A nanobody against a Verrucomicrobiota acylphosphatase

A tryptophan stands on one of the helices of our target, an acylphosphatase from Verrucomicrobiota, and our binder, a nanobody, gathers side chains around its ring. Every structure and every effect on binding here is a computed estimate, plausible perhaps, but never measured.

The target: MRSRILYYGRVQGVGFRWNVAEIVKNFQLTGLVQNLPNGSVEVVLEGTDAEIKKASVAIDRKMKRYWTNREMESRNGEAHFSDFSIERRNR

The starting nanobody: QVQLQESGGGLVQAGGSLRLSCAASGRTESIEEVGWFRQAPGTEREFVAAIEASDGSTYYADSVKGRFTISIDKAKNTVYLQMNSLKPEDTAVYYCAAIALNLSGRNGIYWGQGTQVTVSS

Predicted starting complex, target first:
């Protein structure tokens, strides 16, 4: 399973990506975290449904002072990610 | 790989100042961003500040804006955290962290071992 989570609010420039990457280390998940040009943070989690749910709850809770709304979309499919990365700036 | 070593922590009175240093070694050219985090006993590690290596853009937690300044000396591969107007609430172990390429060629986070900052009233 792969879930894409978009966090809205005051979410950029507050250590959001760093905190997500550290939280995800505690789970058997792959994917990425990155800032988007519209001011949101994108988190992609790939793994079991149970691991994704646990990680997303931990992220929601840790970052709750910064986000005001989030959207989550989940899909089944082949694995797309071999690790979890904190994404570089666009080049 | 990247290795980070913090220094400059210590005991200081409220209202005082300290400068922390984060010396980087290894594949320092792969460093994209350096940040400072802190952790007080019984709390989770919290973001303090970060600086982008490419353009020097800086970011600060609300609790430290106007009091702390992050900077980088690329020639020395060292990032500084200047901490002014210190408060007892700033008491924590301060960790330096870098976003850099891992052995697989993807971005990861590398952490230092931490330096204690204690602010007495």
């Amino acid at each position: 399973m792969r879930s894409r989570i978009l966090y809205y609010g005051r979410v950029q420039g507050v250590g959001f990506r760093w905190n997500v990457a550290e939280i995800v280390k505690n789970f058997q998940l792959t994917g990425l975290v990155q800032n988007l040009p519209n001011g949101s943070v994108e988190v992609v989690l790939e793994g079991t449904d149970a691991e994704i749910k646990k990680a997303s709850v931990a992220i929601d809770r840790k970052m709750k002072r910064y986000w005001t709304n989030r959207e989550m979309e989940s899909r089944n499919g082949e694995a797309h990610f071999s690790d979890f990365s904190i994404e570089r700036r666009n080049r | 790989q990247v290795q980070l070593q913090e220094s400059g922590g210590g005991l200081v009175q409220a209202g005082g100042s300290l400068r922390l240093s984060c010396a980087a070694s290894g594949r320092t050219e792969s460093i994209e961003e350096v940040g400072w985090f802190r952790q007080a006993p019984g709390t989770e590690r919290e973001f303090v500040a970060a600086i982008e290596a490419s353009d020097g853009s800086t970011y600060y937690a609300d609790s430290v804006k106007g009091r702390f300044t992050i900077s980088i000396d690329k020639a020395k591969n060292t990032v500084y955290l200047q901490m002014n107007s210190l408060k007892p609430e700033d008491t924590a172990v301060y960790y330096c962290a870098a976003i850099a390429l891992n052995l697989s060629g993807r971005n990861g986070i590398y952490w230092g071992q931490g330096t204690q900052v204690t602010v007495s009233s």

Numbering runs sequentially along each chain, without an antibody scheme. That tryptophan is the target's Trp18, and the binder meets it with Glu33, Phe37, Ala97, Ile99 and Ile109. Nearby, the binder's CDR3 loop lies against the target's stretch from Asp83 to Ile86, which includes a strand. Around these run charged target residues, among them Arg17, Lys62 and Arg88. Each mutant carries one edit and is compared with the baseline, the best design up to that point.

1. We begin in the binder's CDR3, with glutamine in place of Gly108, which has no steady contact with the target. Think of this edit as a predicted upgrade to binding. The glutamine only grazes the target's Ile86, so direct contact explains little. Perhaps replacing a flexible glycine steadies the loop. Gln108 is carried forward.

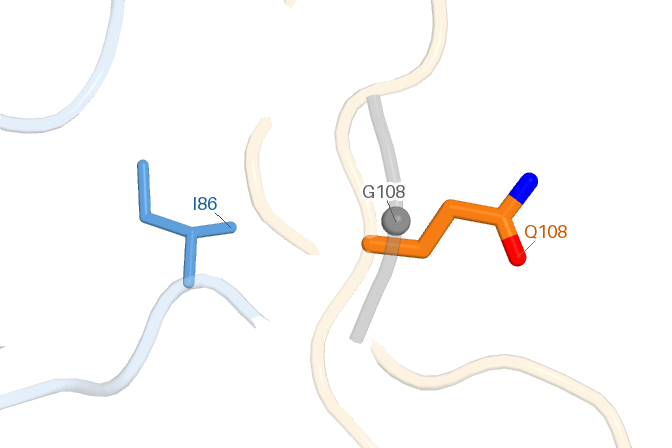
Glutamine in place of Gly108 near the target's Ile86, with the old side chain gray, the new one orange and target residues blue, as in all the close-ups. Only one of the repeated predictions is pictured each time, with dashes for its possible hydrogen bonds; a bond that most other predictions lack is treated as absent in the text.

2. Now take threonine in place of Gly35, a CDR1 residue in faint contact with the target's Trp18. The computed verdict is severely detrimental. The mutant has no reliable placement on the target, so we have no new contacts to read. My guess is that glycine leaves room for the tryptophan ring and a branched side chain intrudes. Gly35 stays.

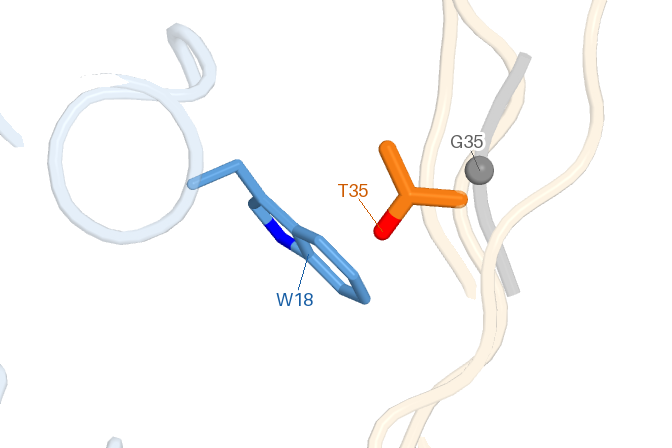
Threonine in place of Gly35, with the target's Trp18.

3. Next comes leucine in place of Ile99, the CDR3 residue that rests against the target's Trp18 and Ile86. In this mutant, the predicted bond with the target is far weaker than in the baseline. Leucine touches the same residues. Elsewhere, the binder's Glu33 gains a hydrogen bond to Trp18, while its Arg45 loses a backbone hydrogen bond to the target's Lys62. These shifts hardly explain so large a drop, but they suggest that moving a branch point alters how the whole binder sits. We keep isoleucine.

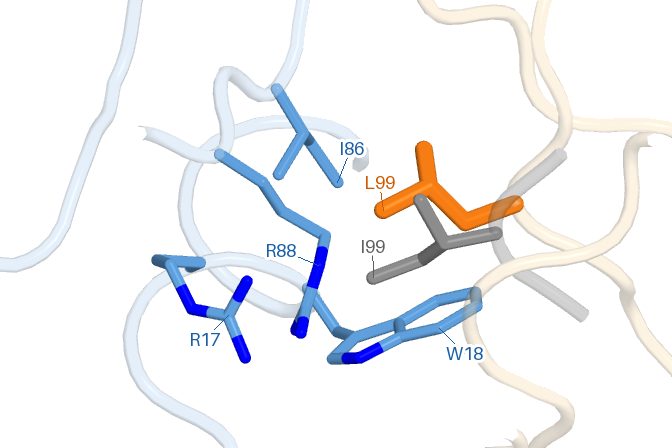
Leucine in place of Ile99, with the target's Arg17, Trp18, Ile86 and Arg88.

4. Consider arginine in place of Asn107. This CDR3 asparagine lies against the target's Ile86 and hydrogen-bonds to its backbone. The prediction is impaired binding. Arginine forms a salt bridge with the target's Glu87, but it gives up the Ile86 contacts and brings its positive charge close to the target's Arg88. An exposed ion pair with a repulsive neighbor is probably poor payment for a hold on the strand. The baseline stands.

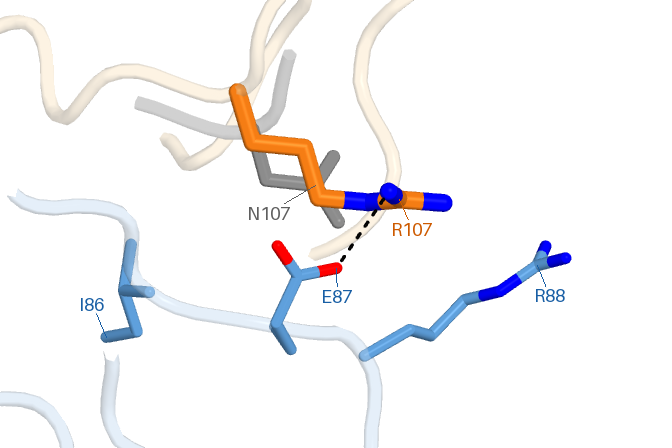
Arginine in place of Asn107, with the target's Ile86, Glu87 and Arg88.

5. Over in CDR1, we put leucine in place of Glu32, which leans on the target's Arg88 and forms a salt bridge with it. This edit counts as a predicted downgrade. Leucine still lies along the arginine, but it has no charge to pair. In this baseline, at least, the lost attraction seems to matter, and Glu32 remains.

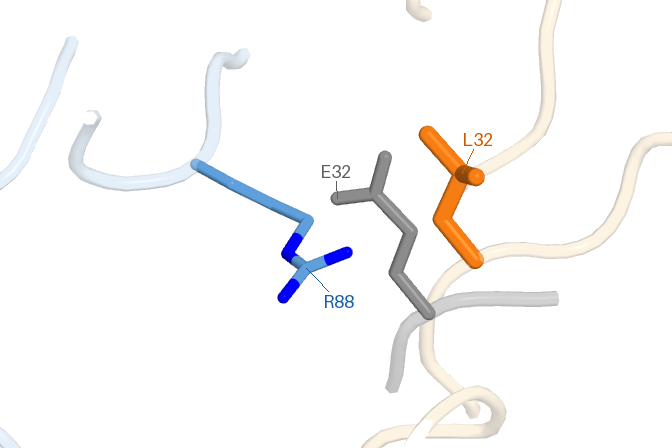
Leucine in place of Glu32, with the target's Arg88.

6. Here is glycine in place of Asn107, the CDR3 residue that touches the target's Ile86 and bonds to its backbone. The computed verdict is beneficial. Gly107 makes a backbone-to-backbone hydrogen bond with Ile86, and its backbone also bonds to the target's Glu87. Next door, the binder's Gln108 gains a hydrogen bond to the backbone of the target's Phe84. Losing the side chain presumably lets the loop draw close enough to pair directly with the strand. Gly107 joins Gln108 in the baseline.

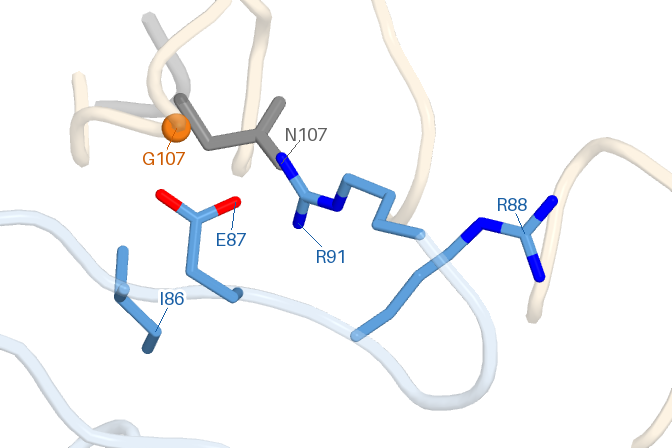
Glycine in place of Asn107, with the target's Ile86, Glu87, Arg88 and Arg91.

7. Now try tryptophan in place of Glu33. This CDR1 glutamate forms a salt bridge with the target's Arg17 and sits against Trp18. The mutant's bond with the target is predicted to be much weaker than the baseline's. No dependable bound arrangement emerges. The edit removes a charge partner and adds a bulky ring in a crowded spot, and either could be responsible. Glu33 stays.

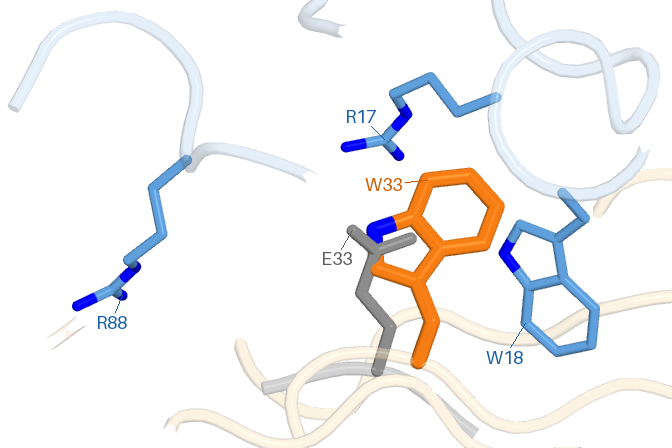
Tryptophan in place of Glu33, with the target's Arg17, Trp18 and Arg88.

8. We return to leucine in place of Glu32, in a baseline where this glutamate touches and forms salt bridges with the target's Arg88 and Arg91. Predicted binding is essentially unaltered. Leucine retains only the packing against Arg88, and the binder's Gly107 loses its backbone bond to the target's Glu87. The contacts don't explain why these losses are tolerated. The same edit was costly earlier, so its effect apparently depends on the rest of the design. We keep the glutamate.

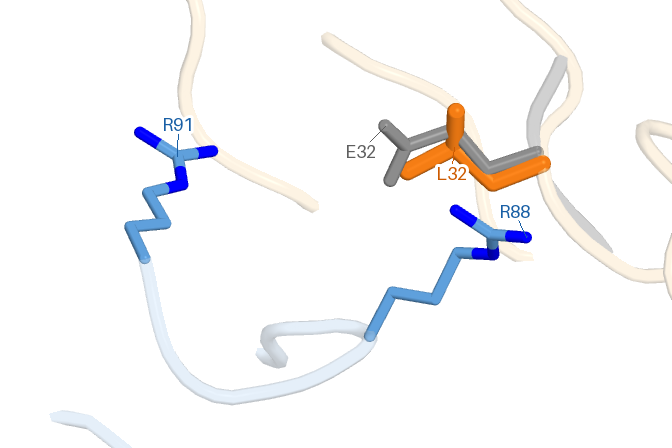
Leucine in place of Glu32, with the target's Arg88 and Arg91.

9. Take isoleucine in place of Ala98, at the base of CDR3, where the alanine just brushes the target's Trp18. Think of this one as an expected step down in binding. Isoleucine makes the same marginal contact, so the interface offers no clear reason. The extra bulk may disturb the binder's own packing. Ala98 is retained.

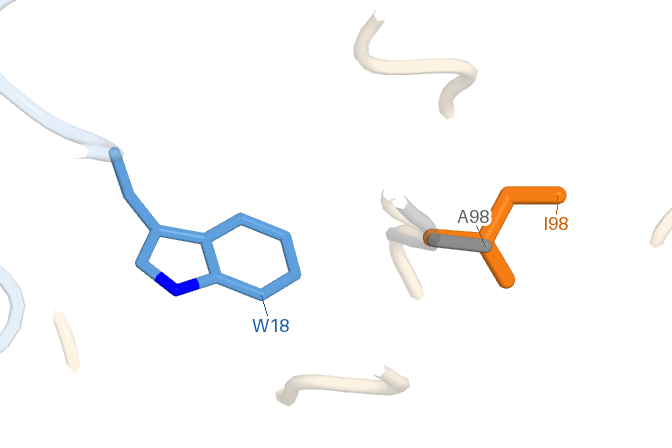
Isoleucine in place of Ala98, with the target's Trp18.

10. Next is threonine in place of Gly107, whose backbone bonds to the target's Ile86 and Glu87. The computed verdict is strongly detrimental. Threonine does hydrogen-bond to the backbone of Ile86, but the direct backbone pairing and the Glu87 bond are gone. The binder's Arg106 and Gln108 also lose their bonds to the target backbone, at Gly31 and Phe84 respectively. Asparagine, arginine and threonine all lack glycine's pairing, which suggests that a side chain here keeps the loop from settling. Glycine stays.

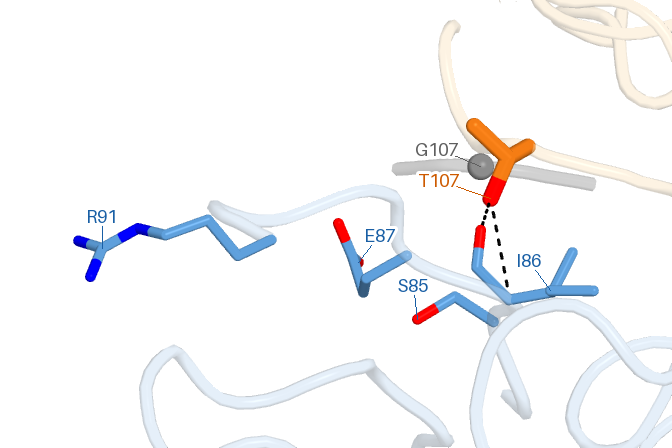
Threonine in place of Gly107, with the target's Ser85, Ile86, Glu87 and Arg91.

11. Also in CDR3, we have arginine in place of Leu101, which rests on the target's Arg91. In this mutant, the modelled bond is about as strong as in the baseline. Arginine trades that packing for a salt bridge with the target's Glu87, and the two contacts seem to be worth roughly the same. Leu101 remains.

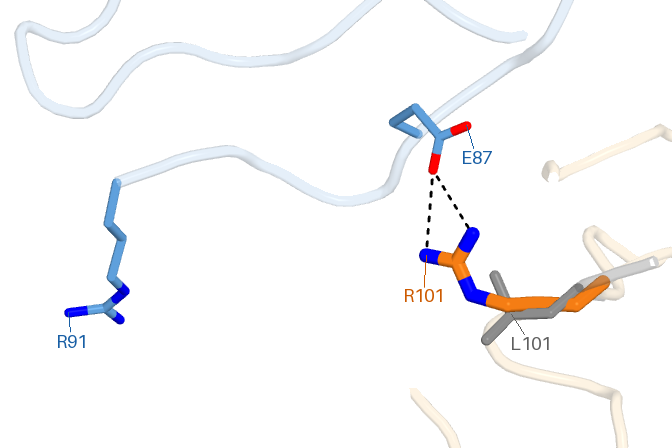
Arginine in place of Leu101, with the target's Glu87 and Arg91.

12. We move to CDR2 for alanine in place of Thr58, a residue with no lasting target contact. The prediction is improved binding. Alanine has no such contact either, but its neighbor, the binder's Tyr59, gains hydrogen bonds to the target's Arg17 and Trp18. The effect is probably indirect, with a smaller residue letting the tyrosine shift into position. Ala58 enters the baseline alongside Gly107 and Gln108.

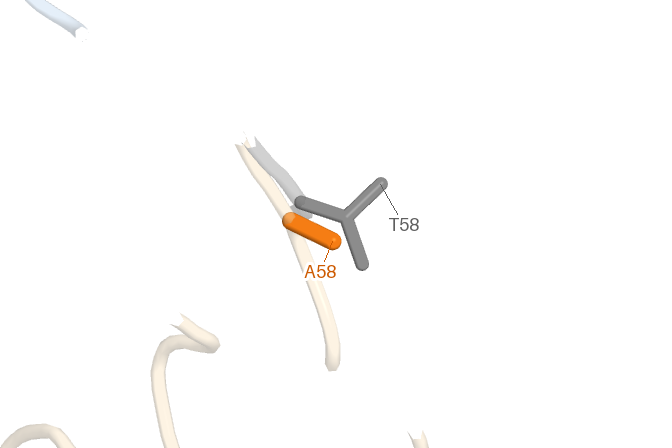
Alanine in place of Thr58, with no target residue near enough to be drawn.

13. Now consider asparagine in place of Glu33, which pairs with the target's Arg17 and lies against Trp18. This edit amounts to a large predicted downgrade. Asparagine still touches Trp18, but the salt bridge disappears, as do the hydrogen bonds from the binder's Tyr59 to Arg17 and Trp18. A small neutral residue and a large one have both fared badly here, so the charge, and perhaps the reach, of glutamate is the likely requirement. We keep it.

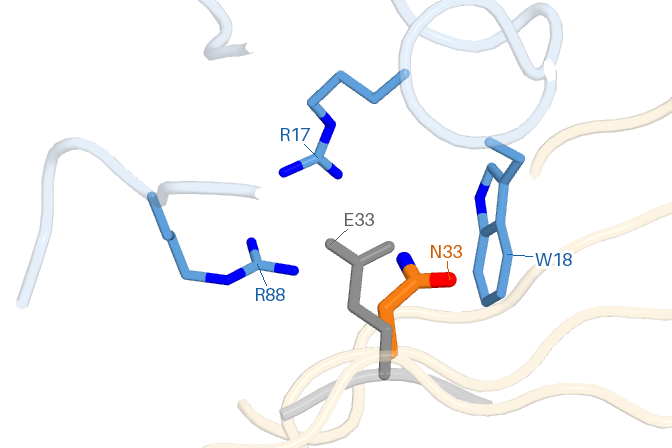
Asparagine in place of Glu33, with the target's Arg17, Trp18 and Arg88.

14. Here is isoleucine in place of Gln108, the CDR3 residue hydrogen-bonded to the backbone of the target's Phe84. The computed verdict is that it makes little difference. Isoleucine only skims Phe84, while the binder's Arg106 gains a salt bridge with the target's Glu87. That may offset the lost bond, or the position may simply benefit from having a side chain to restrain the loop. Gln108 stays.

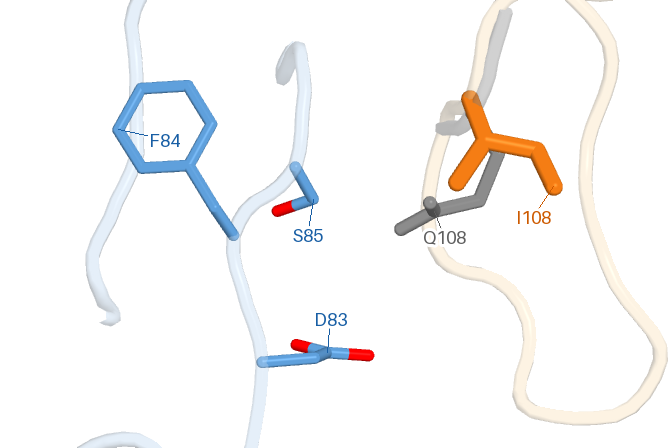
Isoleucine in place of Gln108, with the target's Asp83, Phe84 and Ser85.

15. One position along, we put glycine in place of Ile109, which nestles among the target's Trp18, Ala21 and Ile86. The mutant is expected to hold the target far more weakly than the baseline does. Glycine makes only glancing contact with the target's Lys25 and Ile86. The isoleucine evidently fills a hydrophobic space between helix and strand, and removing it probably leaves a cavity. Ile109 is kept.

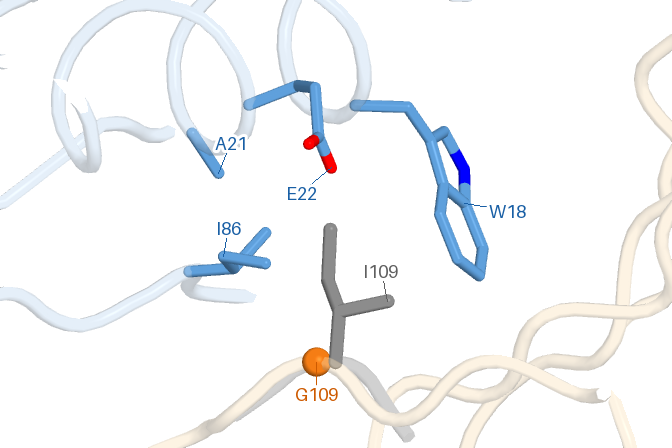
Glycine in place of Ile109, with the target's Trp18, Ala21, Glu22 and Ile86.

16. Take aspartate in place of Glu32, which in this baseline lies against the target's Arg88 and forms a salt bridge with Arg91. The prediction is poorer binding. Aspartate both touches and pairs with Arg88, but the bridge to Arg91 is lost, along with the packing of the binder's Leu101 on that arginine. Charge alone is apparently not enough. Reach may matter, though leucine's mixed results warn against a simple rule. Glu32 remains.

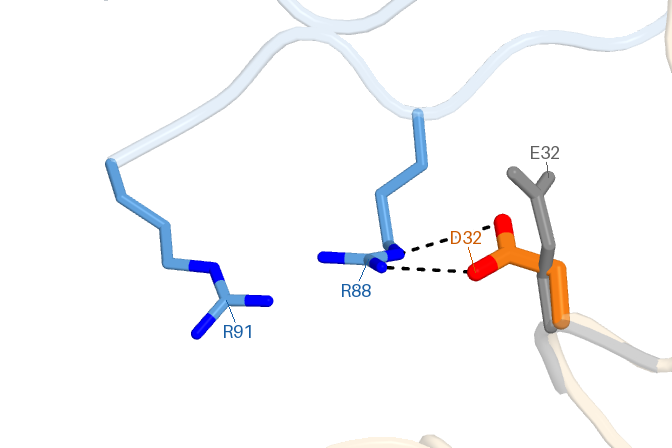
Aspartate in place of Glu32, with the target's Arg88 and Arg91.

The best design overall is the mutant from trial 12, carrying alanine in place of Thr58, glycine in place of Asn107 and glutamine in place of Gly108. It is predicted to bind far better than the starting nanobody, and its interface is modelled with confidence.

Its sequence: QVQLQESGGGLVQAGGSLRLSCAASGRTESIEEVGWFRQAPGTEREFVAAIEASDGSAYYADSVKGRFTISIDKAKNTVYLQMNSLKPEDTAVYYCAAIALNLSGRGQIYWGQGTQVTVSS

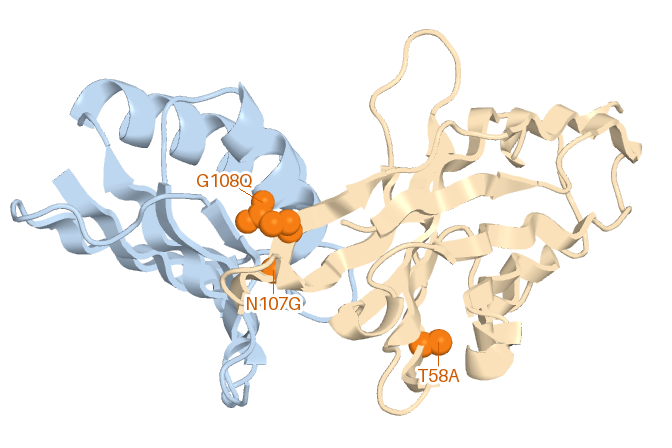
The whole final complex, with the target pale blue, the binder pale orange and the side chains that differ from the start shown as orange spheres.

So what does this target want? The predictions favor a close hydrophobic fit around its Trp18 and Ile86, supplied by isoleucines at binder positions 99 and 109, with the small Gly35 and Ala98 left in place. They favor glutamate at binder position 33 to meet the target's Arg17, and glycine at 107 so that CDR3 can pair with the backbone of Ile86. Alanine at 58 is preferred to threonine, seemingly for the sake of the binder's Tyr59.

The edges allow more freedom. Binder position 108 accepts glutamine or isoleucine, and 101 accepts leucine or arginine. At 32, facing the target's Arg88 and Arg91, glutamate is the safest choice tried. The binder's Phe37, Glu44, Phe47, Asp62, Arg106 and Trp111 also contribute contacts, though no edit tests them.

The predictions argue against adding bulk beside Trp18, reshaping or removing those isoleucines, neutralizing Glu33, or placing a side chain at 107, even one that offers a new salt bridge.